# Substitutions in an antibody Fv modelled against the thioesterase PaaI

Target, the acyl-coenzyme A thioesterase PaaI from Bacteroidota: MIVENHIQKDEFAKLIGIEILEAYNGYAKMRMPITKNHLNGLGSVQGGALFTLADYTMGAASNSMGGECVTLNAQIDYFRGKSEGVLISIAKPVKQGKTIILYDVEVRMEDTDQLIAVFRGTAFRKR

Starting Fv: VH: EVQLVESGGGVVQPGGSLRLSCAVSGFTVSNNVMHWVRQAPGKGLDWVSLISIYEDFKYYADSVKGRFTISRDSSKNSLYLQMNSLRTEDTALYYCAKIFRPSDDEATTALDIWGQGTMVTVSS VL: DIQMTQSPSSLSASVGDRVTITCRASQSSGNEFNWYQQKPGKAPKLLIYVASSLYSGVPSRFSGSGSGTDFTLTISSLQPEDFATYYCQQYRGGRFTFGPGTKVDIK

Computed backbone of the complex, before any changes:
Amino acid sequence: MIVENHIQKDEFAKLIGIEILEAYNGYAKMRMPITKNHLNGLGSVQGGALFTLADYTMGAASNSMGGECVTLNAQIDYFRGKSEGVLISIAKPVKQGKTIILYDVEVRMEDTDQLIAVFRGTAFRKR
Amino acid sequence: EVQLVESGGGVVQPGGSLRLSCAVSGFTVSNNVMHWVRQAPGKGLDWVSLISIYEDFKYYADSVKGRFTISRDSSKNSLYLQMNSLRTEDTALYYCAKIFRPSDDEATTALDIWGQGTMVTVSS
Amino acid sequence: DIQMTQSPSSLSASVGDRVTITCRASQSSGNEFNWYQQKPGKAPKLLIYVASSLYSGVPSRFSGSGSGTDFTLTISSLQPEDFATYYCQQYRGGRFTFGPGTKVDIK
């Protein structure tokens, strides 16, 4: 289930090939096939691409419950470099307040479930 | 105790179909990446397919793509391989296997738990 | 479309010998390389994962090394129970590729 809202209009997410698999009830799941355009100079997925994937996942999750949510802050830890394959990003709420929603996002390989990155973010509900 | 038991092998003619099963005990099939690997008599190991824990995304070796379908049934804790349009080169002992997880939040690309295999023979 | 080679294809060695098996892949996957032992009539057993990590219960005489495209399995002092065929395996983006195997016979 994918709640339709402004998150589908994100041109940067489209540019880097992020696919929405689920976005509902404060939860989201994304898919991103790795391409050469994601790779850093060492041949691994660029940290910024991983951050964008995780942040977009939180954005879809927080906005799936209505209103307009934006990222207030976030931190990411990177555990593995990969040069190819498909990434899965899953956002789950840690704490849901009226205005502030804390999220954990995990980025893993679709085929092996190897952990690639963990992201902790704060979504801020503007409306 | 962790166990994988394959079944459903047999003798079939070229162009035929067969469905292999892998009964899983000691862990939950839907929570783990599961594989099929085959070995022709007297030959090496040949990877066939895997099923992801995410949306049941499936990956196949080029030699079987379009002919084989991996699937699982959480209610029976079982893995399956539907094999269609079988060819003589598909003759092999078919193993199911589980990806190795050294911890709850860590996965590898290695296969640590294997069944004993079920034999598929494709001949006229 | 990964090509894998193993060297040698077979060997004979005495108990106590140091045995080295080499695997080469046509494309790099960093350290995503695993090693298996298979005895006749049995399923493969995992020995080494992530190039050099020893699987639980595997004797310390087994070791792995390498990165990129060239990987080595070493048995520091061959034992009678090490008579088997050894396979390397690479993972690369949704593909699992096994090497052709190295048969180790005890002389």

The site centers on a polar, acidic target loop running from Glu110 to Leu115. Beside it lie a second loop bearing Arg80, Lys82 and Glu84, and strands that present Glu22, Lys29, Arg31, Ile88, Ile90 and Arg108. Antibody residues are marked HC (heavy chain) or LC (light chain) and numbered sequentially along each chain; unmarked residues belong to the target.

Every structure here is a prediction, and every outcome is inferred from those predictions without any measurement. Each mutant is made from, and compared with, the template: the best design up to that point.

## Around Asp111 and Thr112

Mutant 1 has leucine in place of HC Ile99, a CDR-H3 residue resting against Thr112. It ranks about the same, and the template is unchanged. Leucine makes the same contact, so the branching of this side chain seems to matter little.

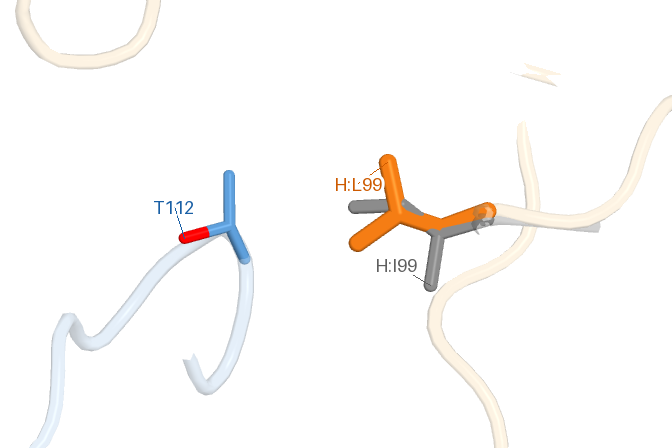
Leucine in place of HC Ile99 beside Thr112, with the old side chain gray, the new one orange and target residues blue. In every panel, a dashed line is a polar contact in that particular model; the description keeps to bonds found in a majority of the models.

Mutant 2 puts serine in place of LC Tyr91, which reaches from CDR-L3 to hydrogen-bond with Asp111 and lie against both Asp111 and Thr112. This design ranks far worse and is set aside. No reliable binding arrangement is predicted. Serine retains a hydroxyl, but it is probably too short to reach Asp111 and cannot fill the space left by the ring.

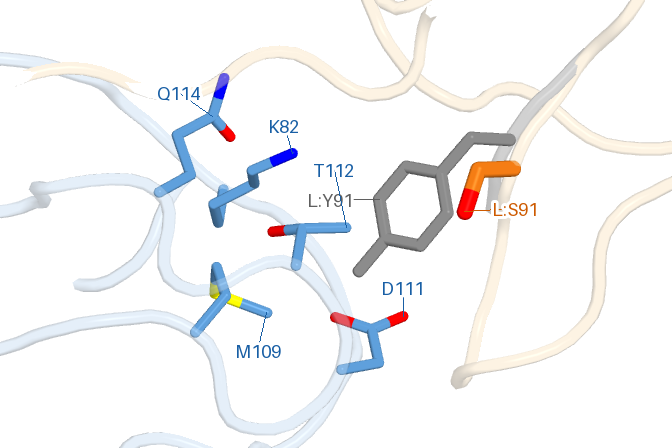
Serine in place of LC Tyr91, shown with Lys82, Asp111, Thr112 and Gln114.

## CDR-H2 and the CDR-H3 contact with Arg80

Mutant 3 combines lysine in place of HC Tyr59 with tyrosine in place of both HC Glu106 and HC Thr109. In the template, HC Tyr59 hydrogen-bonds to Glu110 and leans on Glu110 and Asp111, HC Glu106 forms a salt bridge with Arg80, and HC Thr109 only grazes Thr112 and Gln114. The combination ranks far worse and is dropped. Its placement on the target is uncertain. The missing ring, the lost charge pair or the added bulk could each be responsible.

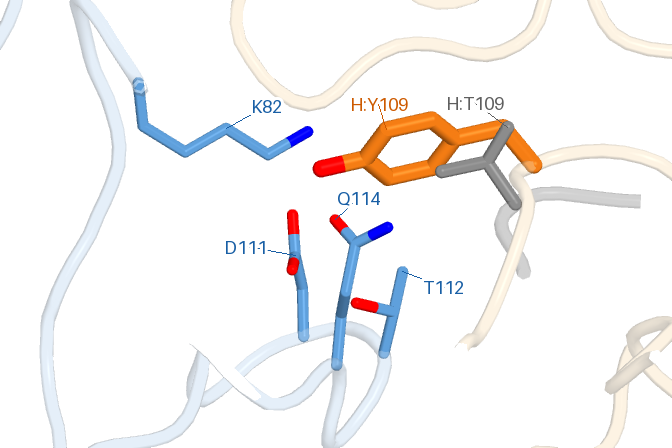
Tyrosine in place of HC Thr109, near Lys82, Asp111, Thr112 and Gln114.

Mutant 4 carries only aspartate in place of HC Glu106, the salt-bridge partner of Arg80. It ranks better and becomes the template. Aspartate keeps the salt bridge and adds a hydrogen bond to the backbone of Leu115, while the backbone of neighboring HC Ala107 now bonds to Arg80. Being one methylene shorter, the acid probably lets the loop settle closer to the target without giving up its charge.

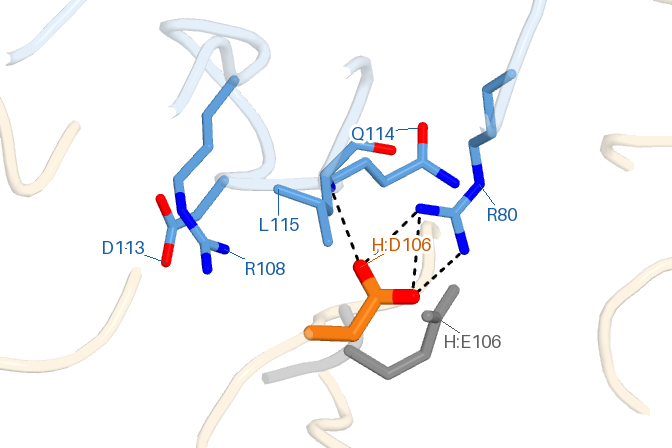
Aspartate in place of HC Glu106, among Arg80, Arg108, Asp113, Gln114 and Leu115.

Mutant 5 introduces aspartate in place of HC Glu55, tyrosine in place of HC Phe57 and serine in place of LC Gly94. HC Glu55 pairs with Lys29 while sitting near the like-charged Glu22, HC Phe57 lies against Arg31 and Glu110, and LC Gly94 bonds to Asp111 through its backbone. Together the substitutions rank better, and all three are carried forward. The two HC positions keep their partners, and LC Ser94 now bonds to Asp111 through its side chain. A hydroxyl suits that carboxylate, but the contacts change too little to assign the gain to any one substitution.

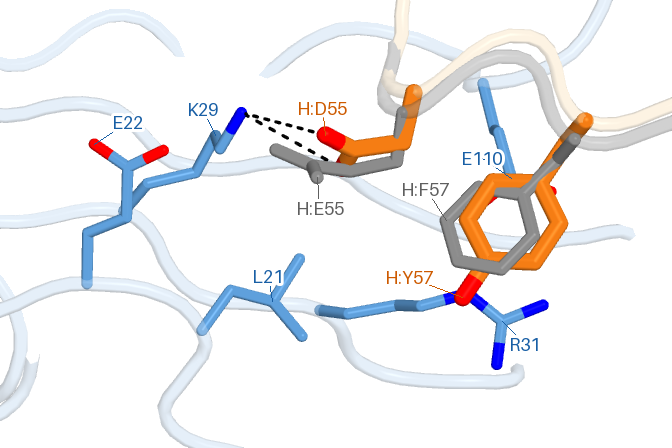
Aspartate in place of HC Glu55 and tyrosine in place of HC Phe57, with Leu21, Glu22, Lys29, Arg31 and Glu110.

## CDR-H3, CDR-L1 and the periphery

Mutant 6 has glutamine in place of HC Ile99, aspartate in place of LC Glu32 and histidine in place of LC Tyr55. HC Ile99 touches Thr112, LC Glu32 forms a salt bridge with Lys82 and a hydrogen bond with Gln114, and LC Tyr55 makes no consistent contact. The ranking is essentially level, so the template stays.

Glutamine adds a hydrogen bond to the Thr112 backbone, aspartate preserves the interactions of the longer acid, and histidine remains unengaged. Elsewhere, HC Thr109 settles against Gln114 and LC Phe96 against Thr112, while HC Val33 loses touch with Asp111 and HC Ser52 packs less closely on Glu110. These gains and losses may cancel.

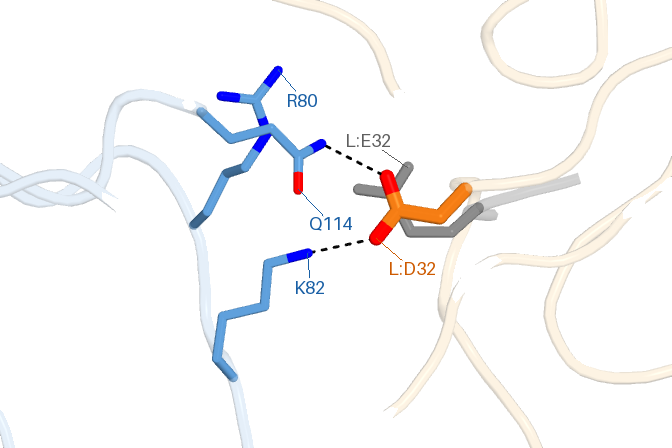
Aspartate in place of LC Glu32, beside Arg80, Lys82 and Gln114.

Mutant 7 places asparagine in place of HC Asp56, a CDR-H2 residue with no lasting hold on the target. The result ranks worse and is not kept. Asparagine makes no regular contact either, so the contacts do not explain the decline. An effect on loop shape or net charge is possible.

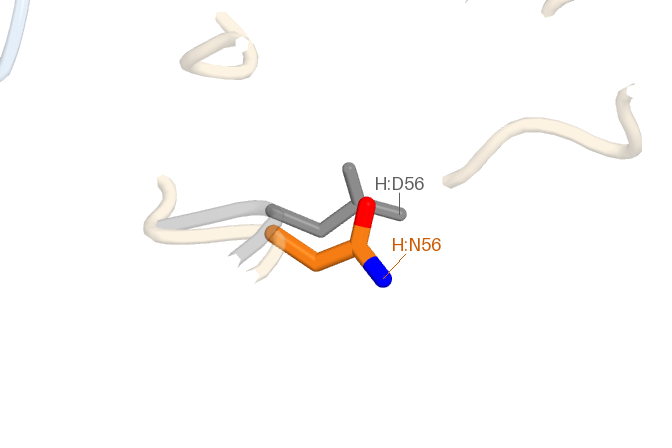
Asparagine in place of HC Asp56, with no target residue close enough to be drawn.

Mutant 8 alters CDR-H3 with glutamine in place of HC Ile99, leucine in place of HC Phe100 and glycine in place of HC Asp105. HC Ile99 contacts Thr112, HC Phe100 has no stable target partner, and the backbone of HC Asp105 bonds to Arg108. This set ranks far worse and is discarded. The prediction yields no dependable complex. Since the glutamine is tolerated in mutant 6, suspicion falls on the other two substitutions: a smaller hydrophobic side chain and a flexible glycine might loosen the loop.

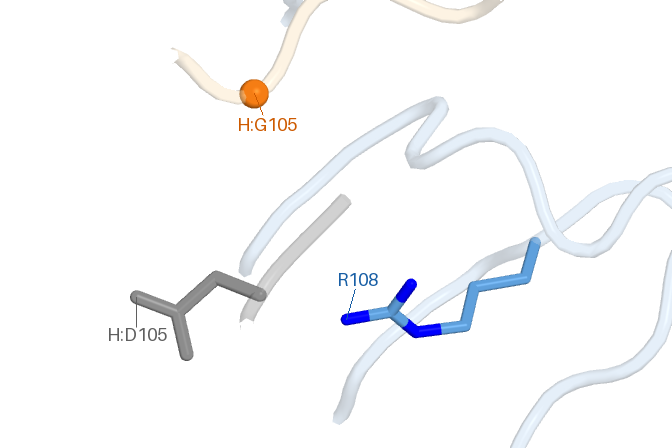
Glycine in place of HC Asp105 near Arg108, with the mutant laid onto the template's pose.

Mutant 9 brings together proline in place of HC Lys58, glutamine in place of HC Ile99, arginine in place of HC Asp105 and aspartate in place of LC Glu32. HC Lys58 has no regular target contact, whereas the other three engage, respectively, Thr112, Arg108, and Lys82 with Gln114. The mutant ranks better, and all four substitutions enter the template.

HC Gln99 bonds to the Thr112 backbone, LC Asp32 keeps its partners, and the surrounding packing shifts as in mutant 6. HC Arg105 retains the backbone bond to Arg108 despite the charge reversal, and HC Pro58 stays off the target. The advantage over mutant 6 may come from the proline stiffening CDR-H2, from the arginine complementing a largely acidic site, or from retaining LC Tyr55. The contacts do not distinguish these possibilities.

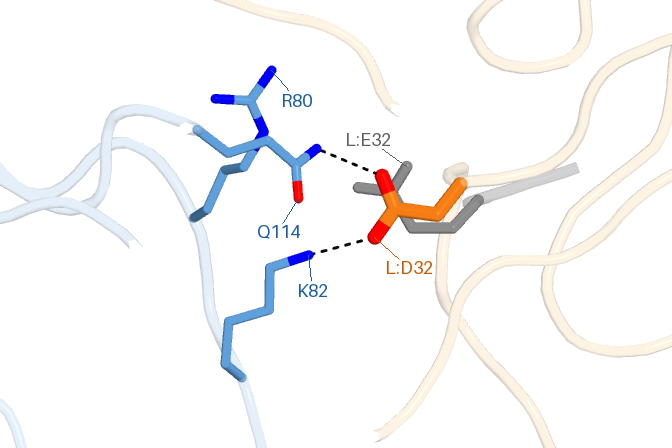
Aspartate in place of LC Glu32, drawn with Arg80, Lys82 and Gln114.

## Around Glu110 and Asp113

Mutant 10 has phenylalanine in place of HC Tyr57, glutamate in place of HC Arg101, serine in place of HC Ala107 and asparagine in place of LC Ser94. HC Tyr57 rests on Glu110, and HC Arg101 forms a salt bridge with Asp113 close to the like-charged Arg108. HC Ala107 touches Asp113 and bonds to Arg80 through its backbone, while LC Ser94 bonds to Asp111. Ranking far worse, this design leaves the template as it is. It cannot be placed on the target with confidence. The glutamate is a plausible cause, since it would set an acid against Asp113, but it is not tested alone.

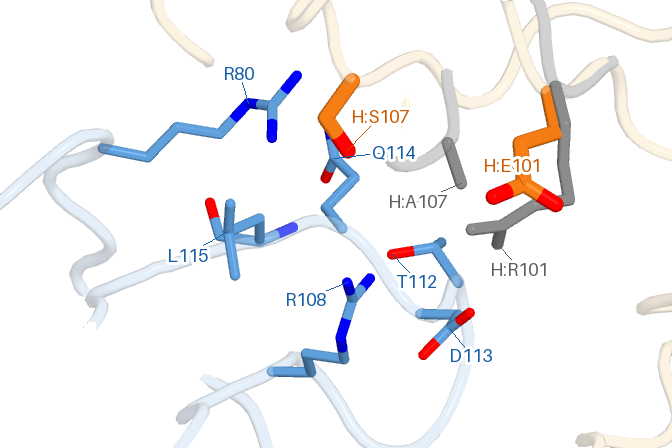
Serine in place of HC Ala107 and glutamate in place of HC Arg101, laid onto the template's pose near Arg80, Arg108 and Asp113.

Mutant 11 uses alanine in place of HC Ser52, which hydrogen-bonds to the backbone of Glu110. The ranking hardly moves, and serine is retained. Alanine cannot make that bond and merely brushes Glu110 and Asp111, which suggests that the bond contributes little.

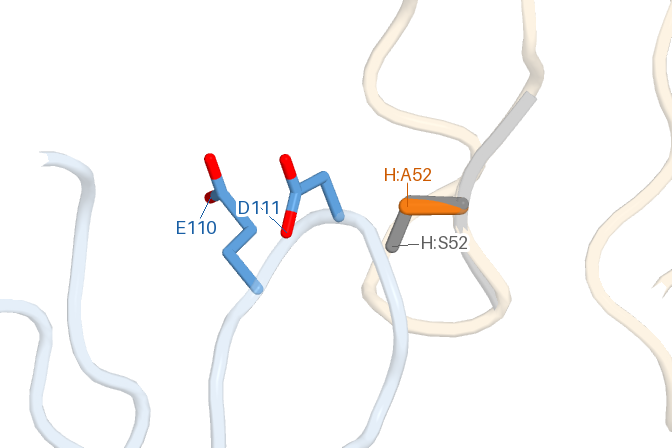
Alanine in place of HC Ser52, next to Glu110 and Asp111.

Mutant 12 carries only phenylalanine in place of HC Tyr57, the ring resting on Glu110. It ranks on a par with the template, which keeps its tyrosine. Phenylalanine contacts both Glu110 and Arg31. The hydroxyl thus appears dispensable, and this substitution alone is unlikely to explain mutant 10.

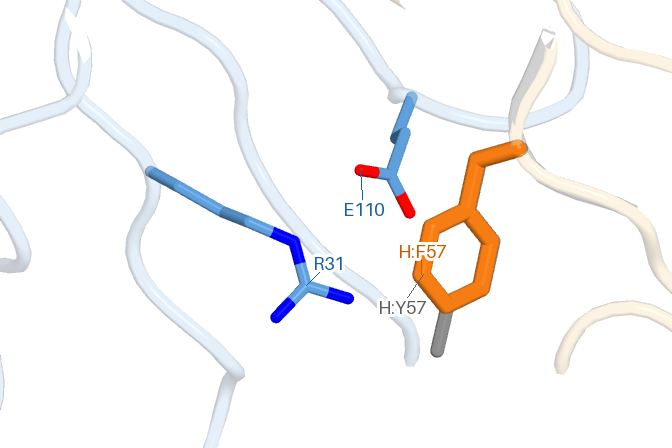
Phenylalanine in place of HC Tyr57, with Arg31 and Glu110.

Mutant 13 combines methionine in place of HC Leu50, asparagine in place of HC Tyr57, phenylalanine in place of LC Tyr91 and threonine in place of LC Ser94. HC Leu50 touches Asp111 and HC Tyr57 touches Glu110. Both LC residues hydrogen-bond to Asp111, with the tyrosine also lying against Asp111 and Thr112. The four together rank far worse and are not adopted.

The Fv shifts on the target, parting HC Tyr54 from Ile90, HC Asp55 from Glu22 and HC Thr109 from Gln114. Methionine still touches Asp111, and asparagine bonds to Glu110. LC Phe91 keeps its packing but has no hydroxyl, and LC Thr94 scarcely reaches Asp111. Losing these hydrogen bonds to Asp111 is a likely cost, consistent with mutant 2, although the HC substitutions may share the blame.

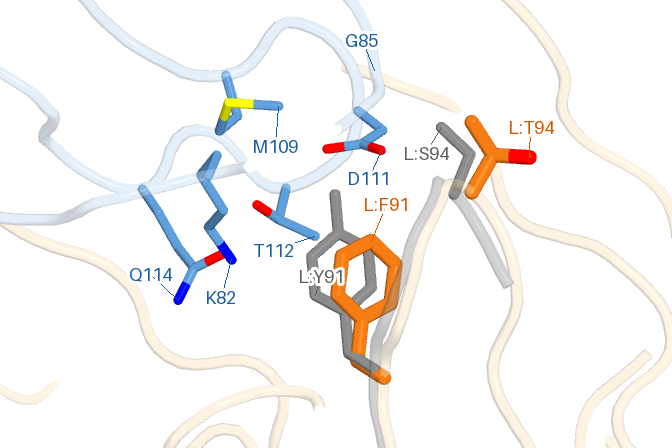
Phenylalanine in place of LC Tyr91 and threonine in place of LC Ser94, near Lys82, Asp111, Thr112 and Gln114.

Mutant 14 puts aspartate in place of HC Tyr54, whose ring lies against Ile88, Ile90, Glu110 and Asp113 and whose hydroxyl bonds to Asp113. It ranks far worse, and the template stands. The Fv moves, and the new aspartate takes over the Lys29 salt bridge from HC Asp55 while approaching the like-charged Glu110. HC Asp55 also leaves Glu22, and HC Ser52 loses its bond to Glu110. A small acid probably cannot cover the isoleucines and is repelled by the acidic loop.

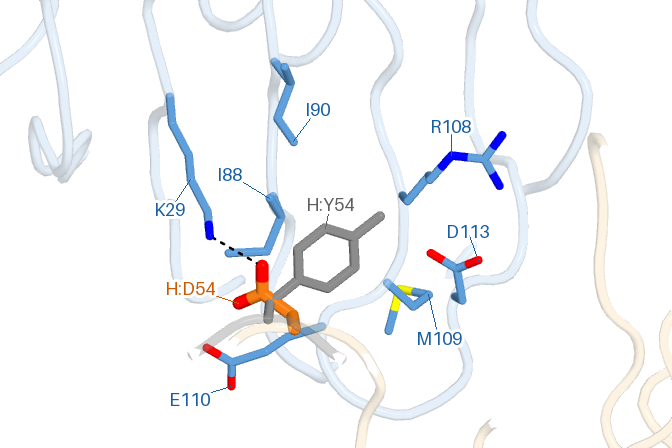
Aspartate in place of HC Tyr54, among Lys29, Ile88, Ile90, Glu110 and Asp113.

## The resulting interface

The best design overall is mutant 9, which ranks far better than the starting Fv and has a confidently predicted interface. It carries HC Asp55, HC Tyr57, HC Pro58, HC Gln99, HC Arg105, HC Asp106, LC Asp32 and LC Ser94.

Final Fv: VH: EVQLVESGGGVVQPGGSLRLSCAVSGFTVSNNVMHWVRQAPGKGLDWVSLISIYDDYPYYADSVKGRFTISRDSSKNSLYLQMNSLRTEDTALYYCAKQFRPSDRDATTALDIWGQGTMVTVSS VL: DIQMTQSPSSLSASVGDRVTITCRASQSSGNDFNWYQQKPGKAPKLLIYVASSLYSGVPSRFSGSGSGTDFTLTISSLQPEDFATYYCQQYRGSRFTFGPGTKVDIK

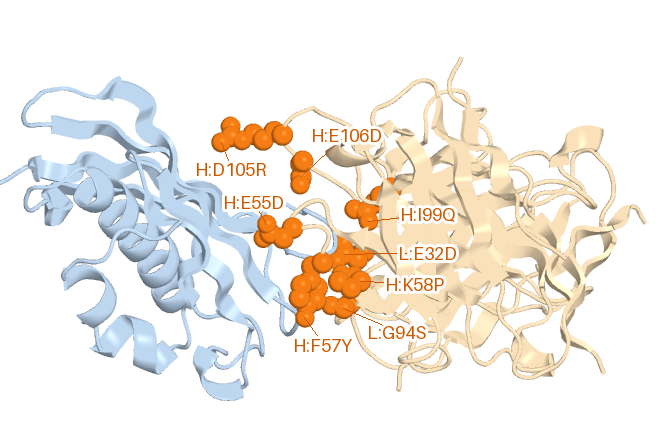
The whole final complex, with the target pale blue, the Fv pale orange and side chains that differ from the start as orange spheres.

The predictions favor a binder that surrounds the Glu110 to Asp113 stretch with aromatic rings and hydrogen-bond donors. The clearest requirements are tyrosine at HC 54, covering Ile88 and Ile90 while bonding to Asp113, and tyrosine at LC 91, facing Asp111 and Thr112. HC Tyr59 at Glu110, HC Arg101 at Asp113 and LC Ser94 at Asp111 also appear worth keeping, though they change only in combinations.

Acids are favored opposite the basic residues at the rim: HC 106 at Arg80, HC 55 at Lys29 and LC 32 at Lys82. Only at HC 106 does a single substitution show aspartate outranking glutamate. There is latitude at HC 52 (serine or alanine), HC 57 (either aromatic residue tried) and HC 99 (isoleucine, leucine or glutamine).

The predictions argue against shrinking the key tyrosines, placing acids beside the acidic loop, or stripping hydrogen-bond donors from Asp111. They also caution against treating residues without target contacts, such as HC Asp56, as free to change.